# Refining an antibody Fv against a GntR family regulator

The starting design is an antibody Fv that sits on a largely helical face of its target, a GntR family transcriptional regulator from Solobacterium. All structures and changes in binding described here are computed, not measured.

Target sequence: MSWEFRSDQAIYPQLVSIIKRRIVTGVYPAGSKLPSVRELAEESGVNPNTMQRALTGLEQEGLVYTQRTAGRFVSEDKSMLDGIKNEEAKSLTEGYYAKLKKLGYSKAEMIDFINMQGEE

Starting design: VH: QVQLVQSGAEVKKPGASVKVSCKAFGYNSTYYAIHWVRQAPGQGLEWVGWIQPGLGRTNYAQKFQGRVTMTRDTSISTAYMELSRLRSDDTAVYYCARLALLEMALDIWGQGTMVTVSS VL: DIQMTQSPSSVSASVGDRVTIACRASESIEDRLNWYQQRPGKAPQLLIYAASSLHSGVPSRFSGSGSGTDFTLTINSLQPEDFATYYCQQMGVEYETFGGGTKLEIK

Predicted structure:
Amino acid sequence: MSWEFRSDQAIYPQLVSIIKRRIVTGVYPAGSKLPSVRELAEESGVNPNTMQRALTGLEQEGLVYTQRTAGRFVSEDKSMLDGIKNEEAKSLTEGYYAKLKKLGYSKAEMIDFINMQGEE
Amino acid sequence: QVQLVQSGAEVKKPGASVKVSCKAFGYNSTYYAIHWVRQAPGQGLEWVGWIQPGLGRTNYAQKFQGRVTMTRDTSISTAYMELSRLRSDDTAVYYCARLALLEMALDIWGQGTMVTVSS
Amino acid sequence: DIQMTQSPSSVSASVGDRVTIACRASESIEDRLNWYQQRPGKAPQLLIYAASSLHSGVPSRFSGSGSGTDFTLTINSLQPEDFATYYCQQMGVEYETFGGGTKLEIK
């Protein structure tokens, strides 16, 4: 996956959101070792200090943890990671429903739009 | 609507322990870290530590290592801070506060719990 | 540990004035600096995060600036509700440090 940042928004919240999504979707598997701050900063083109700040925030939220000399790891708490993923899906669904309701679509029509989507 | 509600004021003798509670309302506390910050009368703010969601790992200010224990009970959306071997200079208002990850800042604060340590 | 020094410790001003409050870190904290307002008898409230970003609902008369070691909070056109104590905070990896506070009093 590439790193895509909007230039009209602060980098830090976007960076946190991308890494969090990778963790909860398993791109960074539960219990796995994350790349170093330097490696992640190089990959993303983000200032290493901004990356460090993002990883610190994710640690305070329990998505990553630090083992003193071994580095940073993705949480082993799969039920918490699944809960976070499910909350994001719920939020996206609420947004979809709200936006299409304002356009005058019924719930049945919204379901039809979903059914018309390809599974790729 | 979104708020943190703390337990009531406590008066303790030196050497005792105190346990302050912090209950979350109006949001899913399962996903947020809680910080504890204290303020002695007429003084500034002093960070005590934080407890993460999920596994409940903690990080304490060095000054409080060995005397503070932070826990949480997710079934009742409540965080706790226990401070042991109290002394008179522990007299303070103790606040809990929620970490807002996208701001990396404490966006919601409890009303504070006054802990008075006197003989 | 990183020391956070606020100045002045107190300032007197009138409604309508512009006030600037300084915060200095003992080493670079980049933009990891937050500002809080505490009215008497109340809990602190977040004003500014990441040195210069306004928290949701904070009036635009508040602004923050700086990076590295030197930071300022500016309040344009003071209102009666702005008379409070202001704290800066560095949000570090392993610990947080607050400044000593600046009390803003009505003149």

Numbering runs sequentially along each chain and follows no antibody scheme. Binder residues are labelled VH or VL.

The third VH loop lies across the target helix bearing Arg53, Gly57 and Gln60, with VH Leu101 and VH Met104 also reaching target Tyr12. Around target Gln60 gather VH Ala33, His35, Trp50 and Leu99. On one flank, VH Tyr31 rests against target Gly83, Ile84 and Glu87. On the other, VL Asp31 forms a salt bridge with target Arg53, VL Arg32 lies against that same arginine, and VL Glu30 hydrogen-bonds to target Asn49.

Each step mutates the best design so far, the incumbent, and is compared with it.

## Step 1: VH L99F + M104F

Carrying VH L99F + M104F, the binder is predicted to attach far more firmly. VH Leu99 touches target Gln60, whereas phenylalanine also covers Gly57. At VH 104, the new ring keeps methionine's contacts with target Tyr12 and Gly57 and exchanges Thr56 for Arg53. Meanwhile, VH Gln52 loses target Gly62 and VH Leu102 loses target Val16.

Glycine leaves an open patch on a helix, which broad, flat rings plausibly cover well. Neither mutation is tested alone, and both are carried forward.

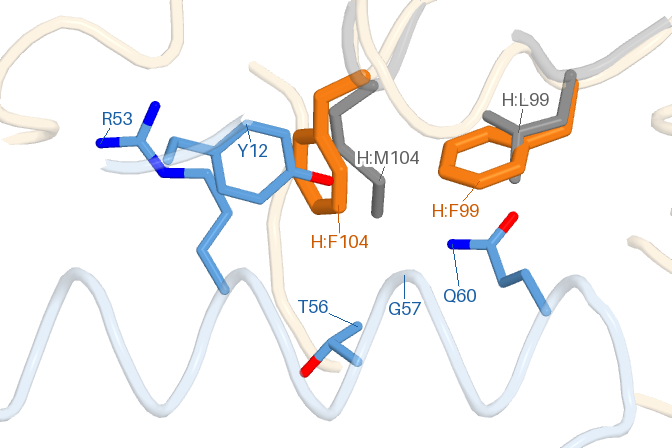
VH L99F + M104F beside target Tyr12, Arg53, Gly57 and Gln60, with old side chains gray, new ones orange and target residues blue. Dashes in these pictures mark polar contacts in a single prediction; the text goes by what most predictions agree on, which may be fewer bonds.

## Step 2: VH Y31D + F104V

Variant VH Y31D + F104V has far lower predicted affinity than the incumbent and is set aside. Its placement on the target is too uncertain to assign contacts. Both mutations remove a ring: valine probably cannot span target Tyr12, Arg53 and Gly57, and aspartate would bring a negative charge toward target Glu87.

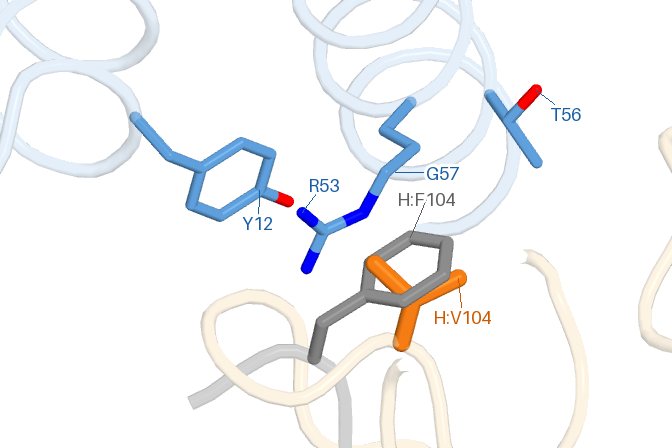
VH F104V with target Tyr12, Arg53, Thr56 and Gly57.

## Step 3: VH H35Y + VL V93L

If the binder undergoes VH H35Y + VL V93L, its complex is expected to form less readily, so the incumbent stays. VH Tyr35 retains the hydrogen bond to target Gln60 and also presses against it. VL Leu93 meets target Glu59 and Gln60 where valine meets Gln52, and VH Tyr31 picks up target Met80.

These contacts do not explain the decline, although larger side chains converging on target Gln60 may crowd it.

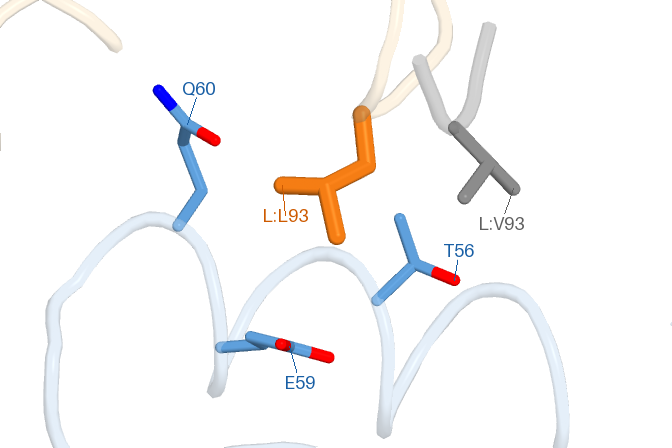
VL V93L with target Thr56, Glu59 and Gln60, the old binder superimposed on the new pose.

## Step 4: VH Y31F + F104M

Upon VH Y31F + F104M, the modelled complex forms less readily, and the pair is dropped. VH Phe31 lacks the hydroxyl but still lies against target Gly83, Ile84 and Glu87. VH Met104 touches target Tyr12 and Thr56, giving up Arg53 and Gly57, while VH Gln52 regains target Gly62. The lost ring at VH 104 is a likely cause, though the missing hydroxyl may contribute.

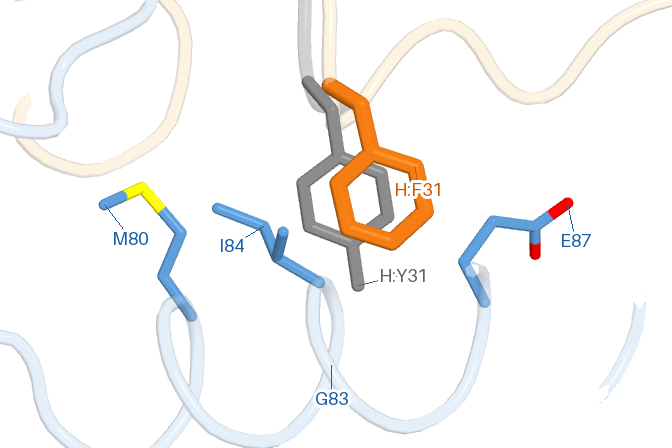
VH Y31F with target Met80, Gly83, Ile84 and Glu87.

## Step 5: VH Y31H + F104M

Carrying VH Y31H + F104M, the binder is predicted to attach less firmly, and the incumbent stands. VH His31 keeps target Ile84 and hydrogen-bonds to Glu87, but no longer covers Gly83. VH Met104 reaches target Tyr12 and Arg53 and again misses Gly57. Similar declines with different residues at VH 31 cast suspicion on the shared methionine.

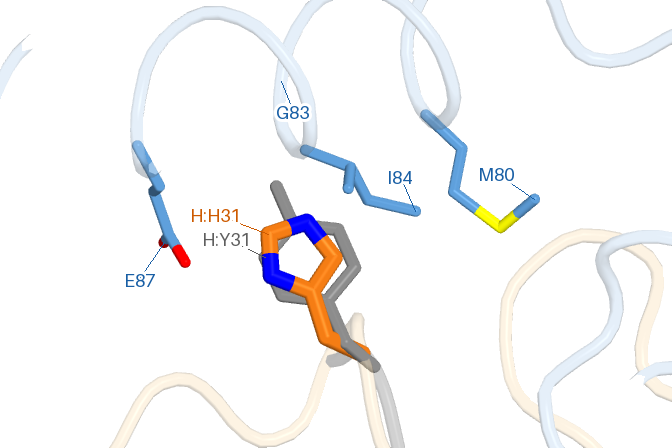
VH Y31H with target Met80, Gly83, Ile84 and Glu87.

## Step 6: VH Y31F + F104L

Variant VH Y31F + F104L has far lower computed affinity and is not kept. No reliable bound structure emerges. It differs from the step 4 variant only at VH 104, so in this background leucine fares worse than methionine. Hydrophobicity alone seems insufficient: a branched side chain may fit between target Tyr12 and Arg53 less easily than a flexible chain or a flat ring.

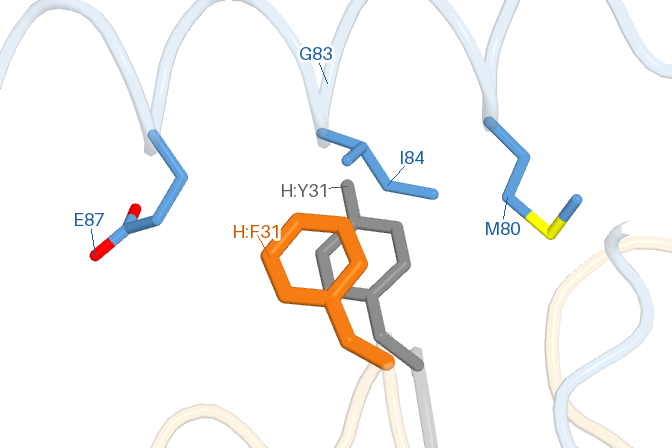
VH Y31F beside target Met80, Gly83, Ile84 and Glu87.

## Step 7: VH N28H + F104Y

If the binder undergoes VH N28H + F104Y, its complex is expected to form about as readily, which leaves the incumbent in place. VH Tyr104 preserves the contacts with target Tyr12, Arg53 and Gly57, consistent with the ring being what matters. VH Asn28 only grazes target Glu87, and histidine there finds no lasting partner. VL Val93 adds a contact with target Thr56.

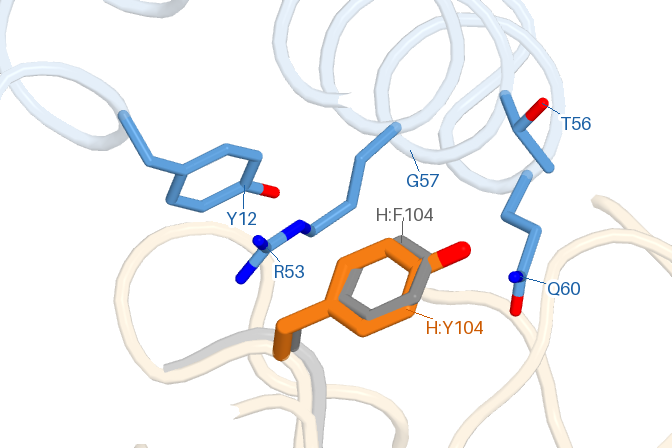
VH F104Y with target Tyr12, Arg53, Thr56, Gly57 and Gln60.

## Step 8: VH F99G + F104S

Upon VH F99G + F104S, the complex is predicted to form far less readily, and both phenylalanines are retained. The variant cannot be placed with confidence. Glycine and serine presumably leave a gap where the rings cover target Gly57 and its neighbours, and glycine may also loosen the loop.

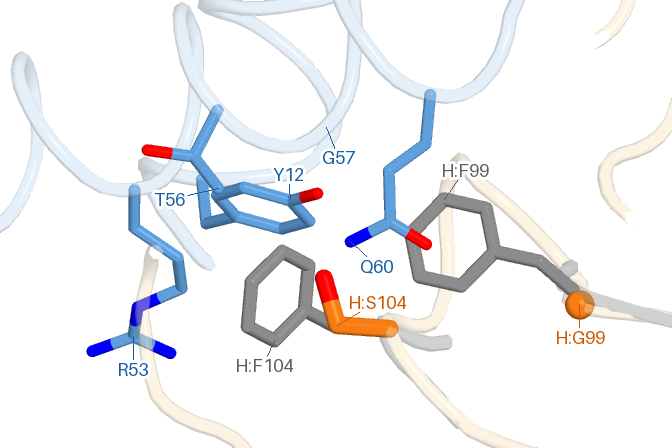
VH F99G + F104S with target Tyr12, Arg53, Gly57 and Gln60, the variant superimposed on the earlier design's pose.

## Step 9: VH A33M + P53Y

Carrying VH A33M + P53Y, the binder is predicted to attach far less firmly, and the pair is discarded. In the incumbent, VH Ala33 sits against target Gln60 and VH Pro53 against target Glu61. The variant yields no dependable pose, so the cause can only be inferred: one or both replacements may be too bulky for these close quarters.

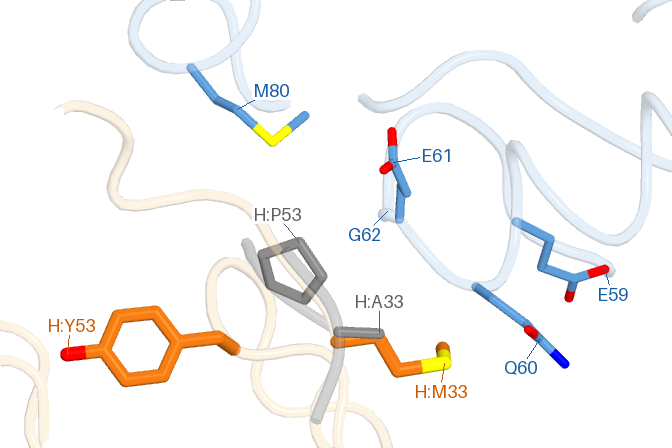
VH A33M + P53Y with target Glu59, Gln60, Glu61, Gly62 and Met80.

## Step 10: VH G54R + L102N

Variant VH G54R + L102N has a predicted affinity similar to the incumbent's and does not replace it. Where glycine merely brushes target Met80, VH Arg54 lies against it, forms a salt bridge with target Asp77, and hydrogen-bonds to target Ser75 and the Gly62 backbone. VH Asn102, however, largely gives up leucine's contact with target Pro13.

Other contacts shift too: VH Ala33 gains a backbone hydrogen bond with target Gln60, while VH Pro53 loses target Glu61. Gains and losses may cancel, or the new polar bonds may barely repay the cost of displacing water.

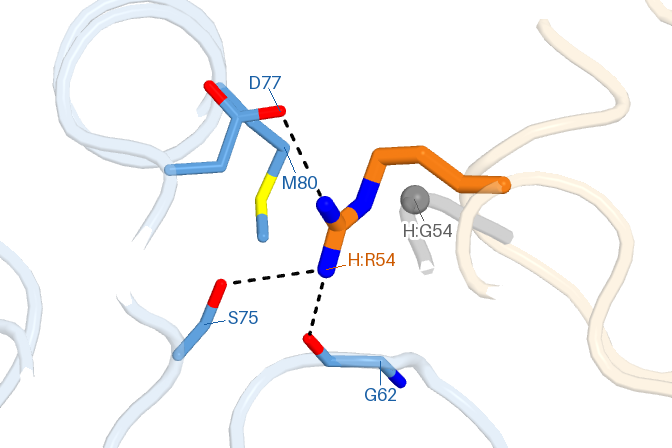
VH G54R with target Gly62, Ser75, Asp77 and Met80.

## Step 11: VH N28R + F104E

If the binder undergoes VH N28R + F104E, its complex is expected to form less readily, so neither mutation is kept. VH Arg28 makes a salt bridge with target Glu87 but approaches the like-charged target Lys90. VH Glu104 pairs with target Arg53 and still touches Tyr12, yet leaves Gly57. VL Glu30 also loses target Asn49. The new salt bridges apparently do not make up for these costs.

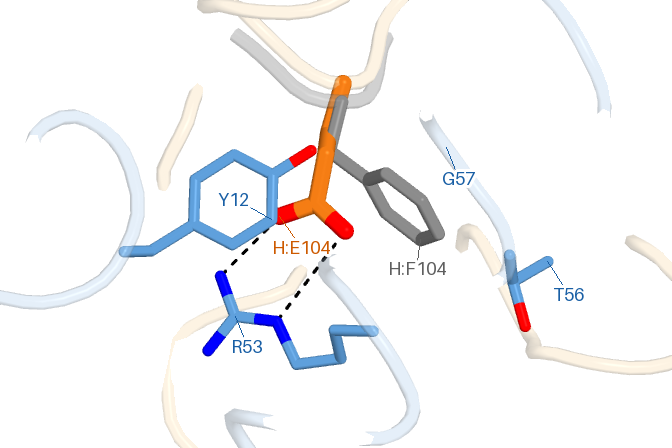
VH F104E with target Tyr12, Arg53, Thr56 and Gly57.

## Step 12: VH P53L + VL E94N

Upon VH P53L + VL E94N, the modelled complex forms more readily, and this variant becomes the incumbent. Neither new side chain holds a steady contact, and proline's contact with target Glu61 disappears. Nearby, VH Ala33 gains a backbone-to-backbone hydrogen bond with target Gln60, VH Tyr31 reaches target Met80, and VH Gln52 moves its hydrogen bond from the backbone of target Glu59 to that of Glu61.

The benefit therefore looks indirect. Replacing proline may let the loop settle, and removing VL Glu94 may ease repulsion from the target's acidic residues.

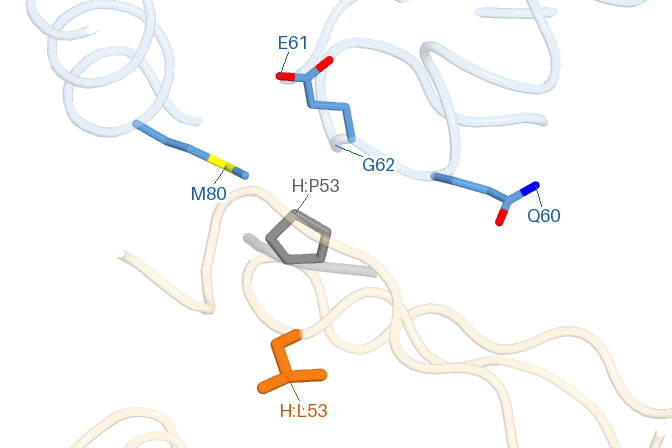
VH P53L with target Gln60, Glu61, Gly62 and Met80.

## Step 13: VL E30I + V93S

Carrying VL E30I + V93S, the binder is predicted to attach less firmly, and the incumbent is unchanged. VL Ile30 still touches target Asn49 but cannot reproduce glutamate's hydrogen bond. VL Ser93 loses valine's contact with target Gln52. Either loss could account for the decline.

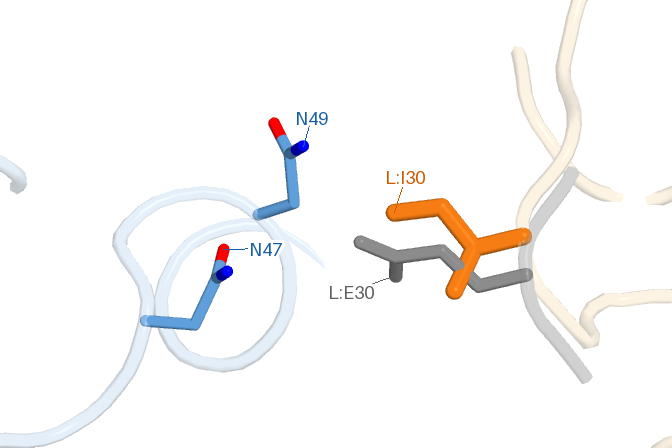
VL E30I with target Asn47 and Asn49.

## Step 14: VH Y32H + VL R32F

Variant VH Y32H + VL R32F has higher predicted affinity, and both mutations are carried forward. VH 32 only skims target Gln60, before and after. VL Arg32 contacts just target Arg53, whereas phenylalanine also reaches Tyr12 and Thr50. The VL Met91 backbone gains a hydrogen bond to target Arg53, VL Glu30 switches from target Asn49 to Thr50, and VH Phe104 loses target Gly57.

Replacing a positive charge beside target Arg53 with a ring plausibly relieves repulsion and improves packing, though a contribution from VH His32 cannot be excluded.

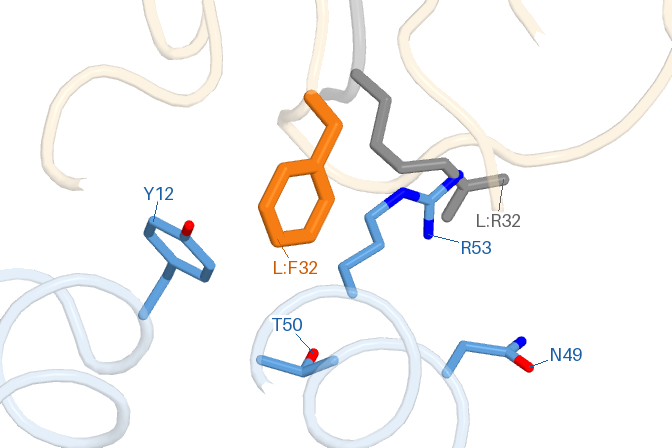
VL R32F with target Tyr12, Asn49, Thr50 and Arg53.

## The final design and what the target favors

The best design of the series is that of step 14, carrying VH Y32H + P53L + L99F + M104F and VL R32F + E94N. It is predicted to bind far better than the start, and its interface is modelled with confidence.

Final design: VH: QVQLVQSGAEVKKPGASVKVSCKAFGYNSTYHAIHWVRQAPGQGLEWVGWIQLGLGRTNYAQKFQGRVTMTRDTSISTAYMELSRLRSDDTAVYYCARFALLEFALDIWGQGTMVTVSS VL: DIQMTQSPSSVSASVGDRVTIACRASESIEDFLNWYQQRPGKAPQLLIYAASSLHSGVPSRFSGSGSGTDFTLTINSLQPEDFATYYCQQMGVNYETFGGGTKLEIK

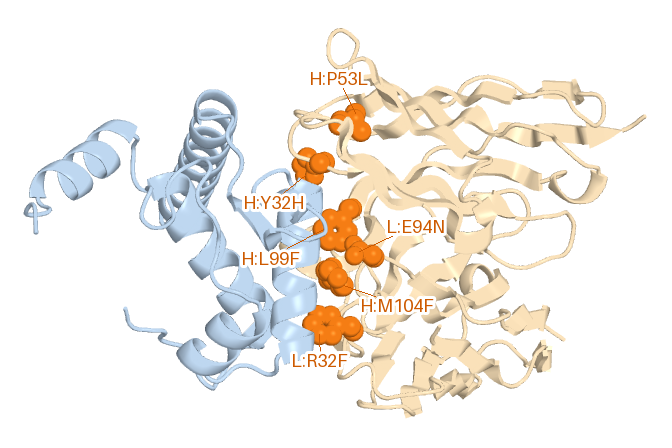
The whole final complex, with the target pale blue, the binder pale orange and side chains that differ from the start as orange spheres.

The predictions favor an aromatic core over target Tyr12, Arg53 and Gly57: phenylalanine at VH 99 and VL 32, and phenylalanine or tyrosine at VH 104. Beside it, VH Leu101 supplies nonpolar packing and a backbone hydrogen bond, while a small VH Ala33, a hydrogen-bonding VH His35 and VH Trp50 enclose target Gln60. At the edges, the favored design keeps tyrosine at VH 31, a hydrogen-bonding glutamate at VL 30 and valine at VL 93, and pairs leucine at VH 53 with a neutral VL 94.

Because the mutations come in pairs, most single-position preferences remain inferences. With that caution, the predictions argue against nonaromatic residues at VH 104, added bulk at VH 33 or VH 35, and trading ring packing for salt bridges.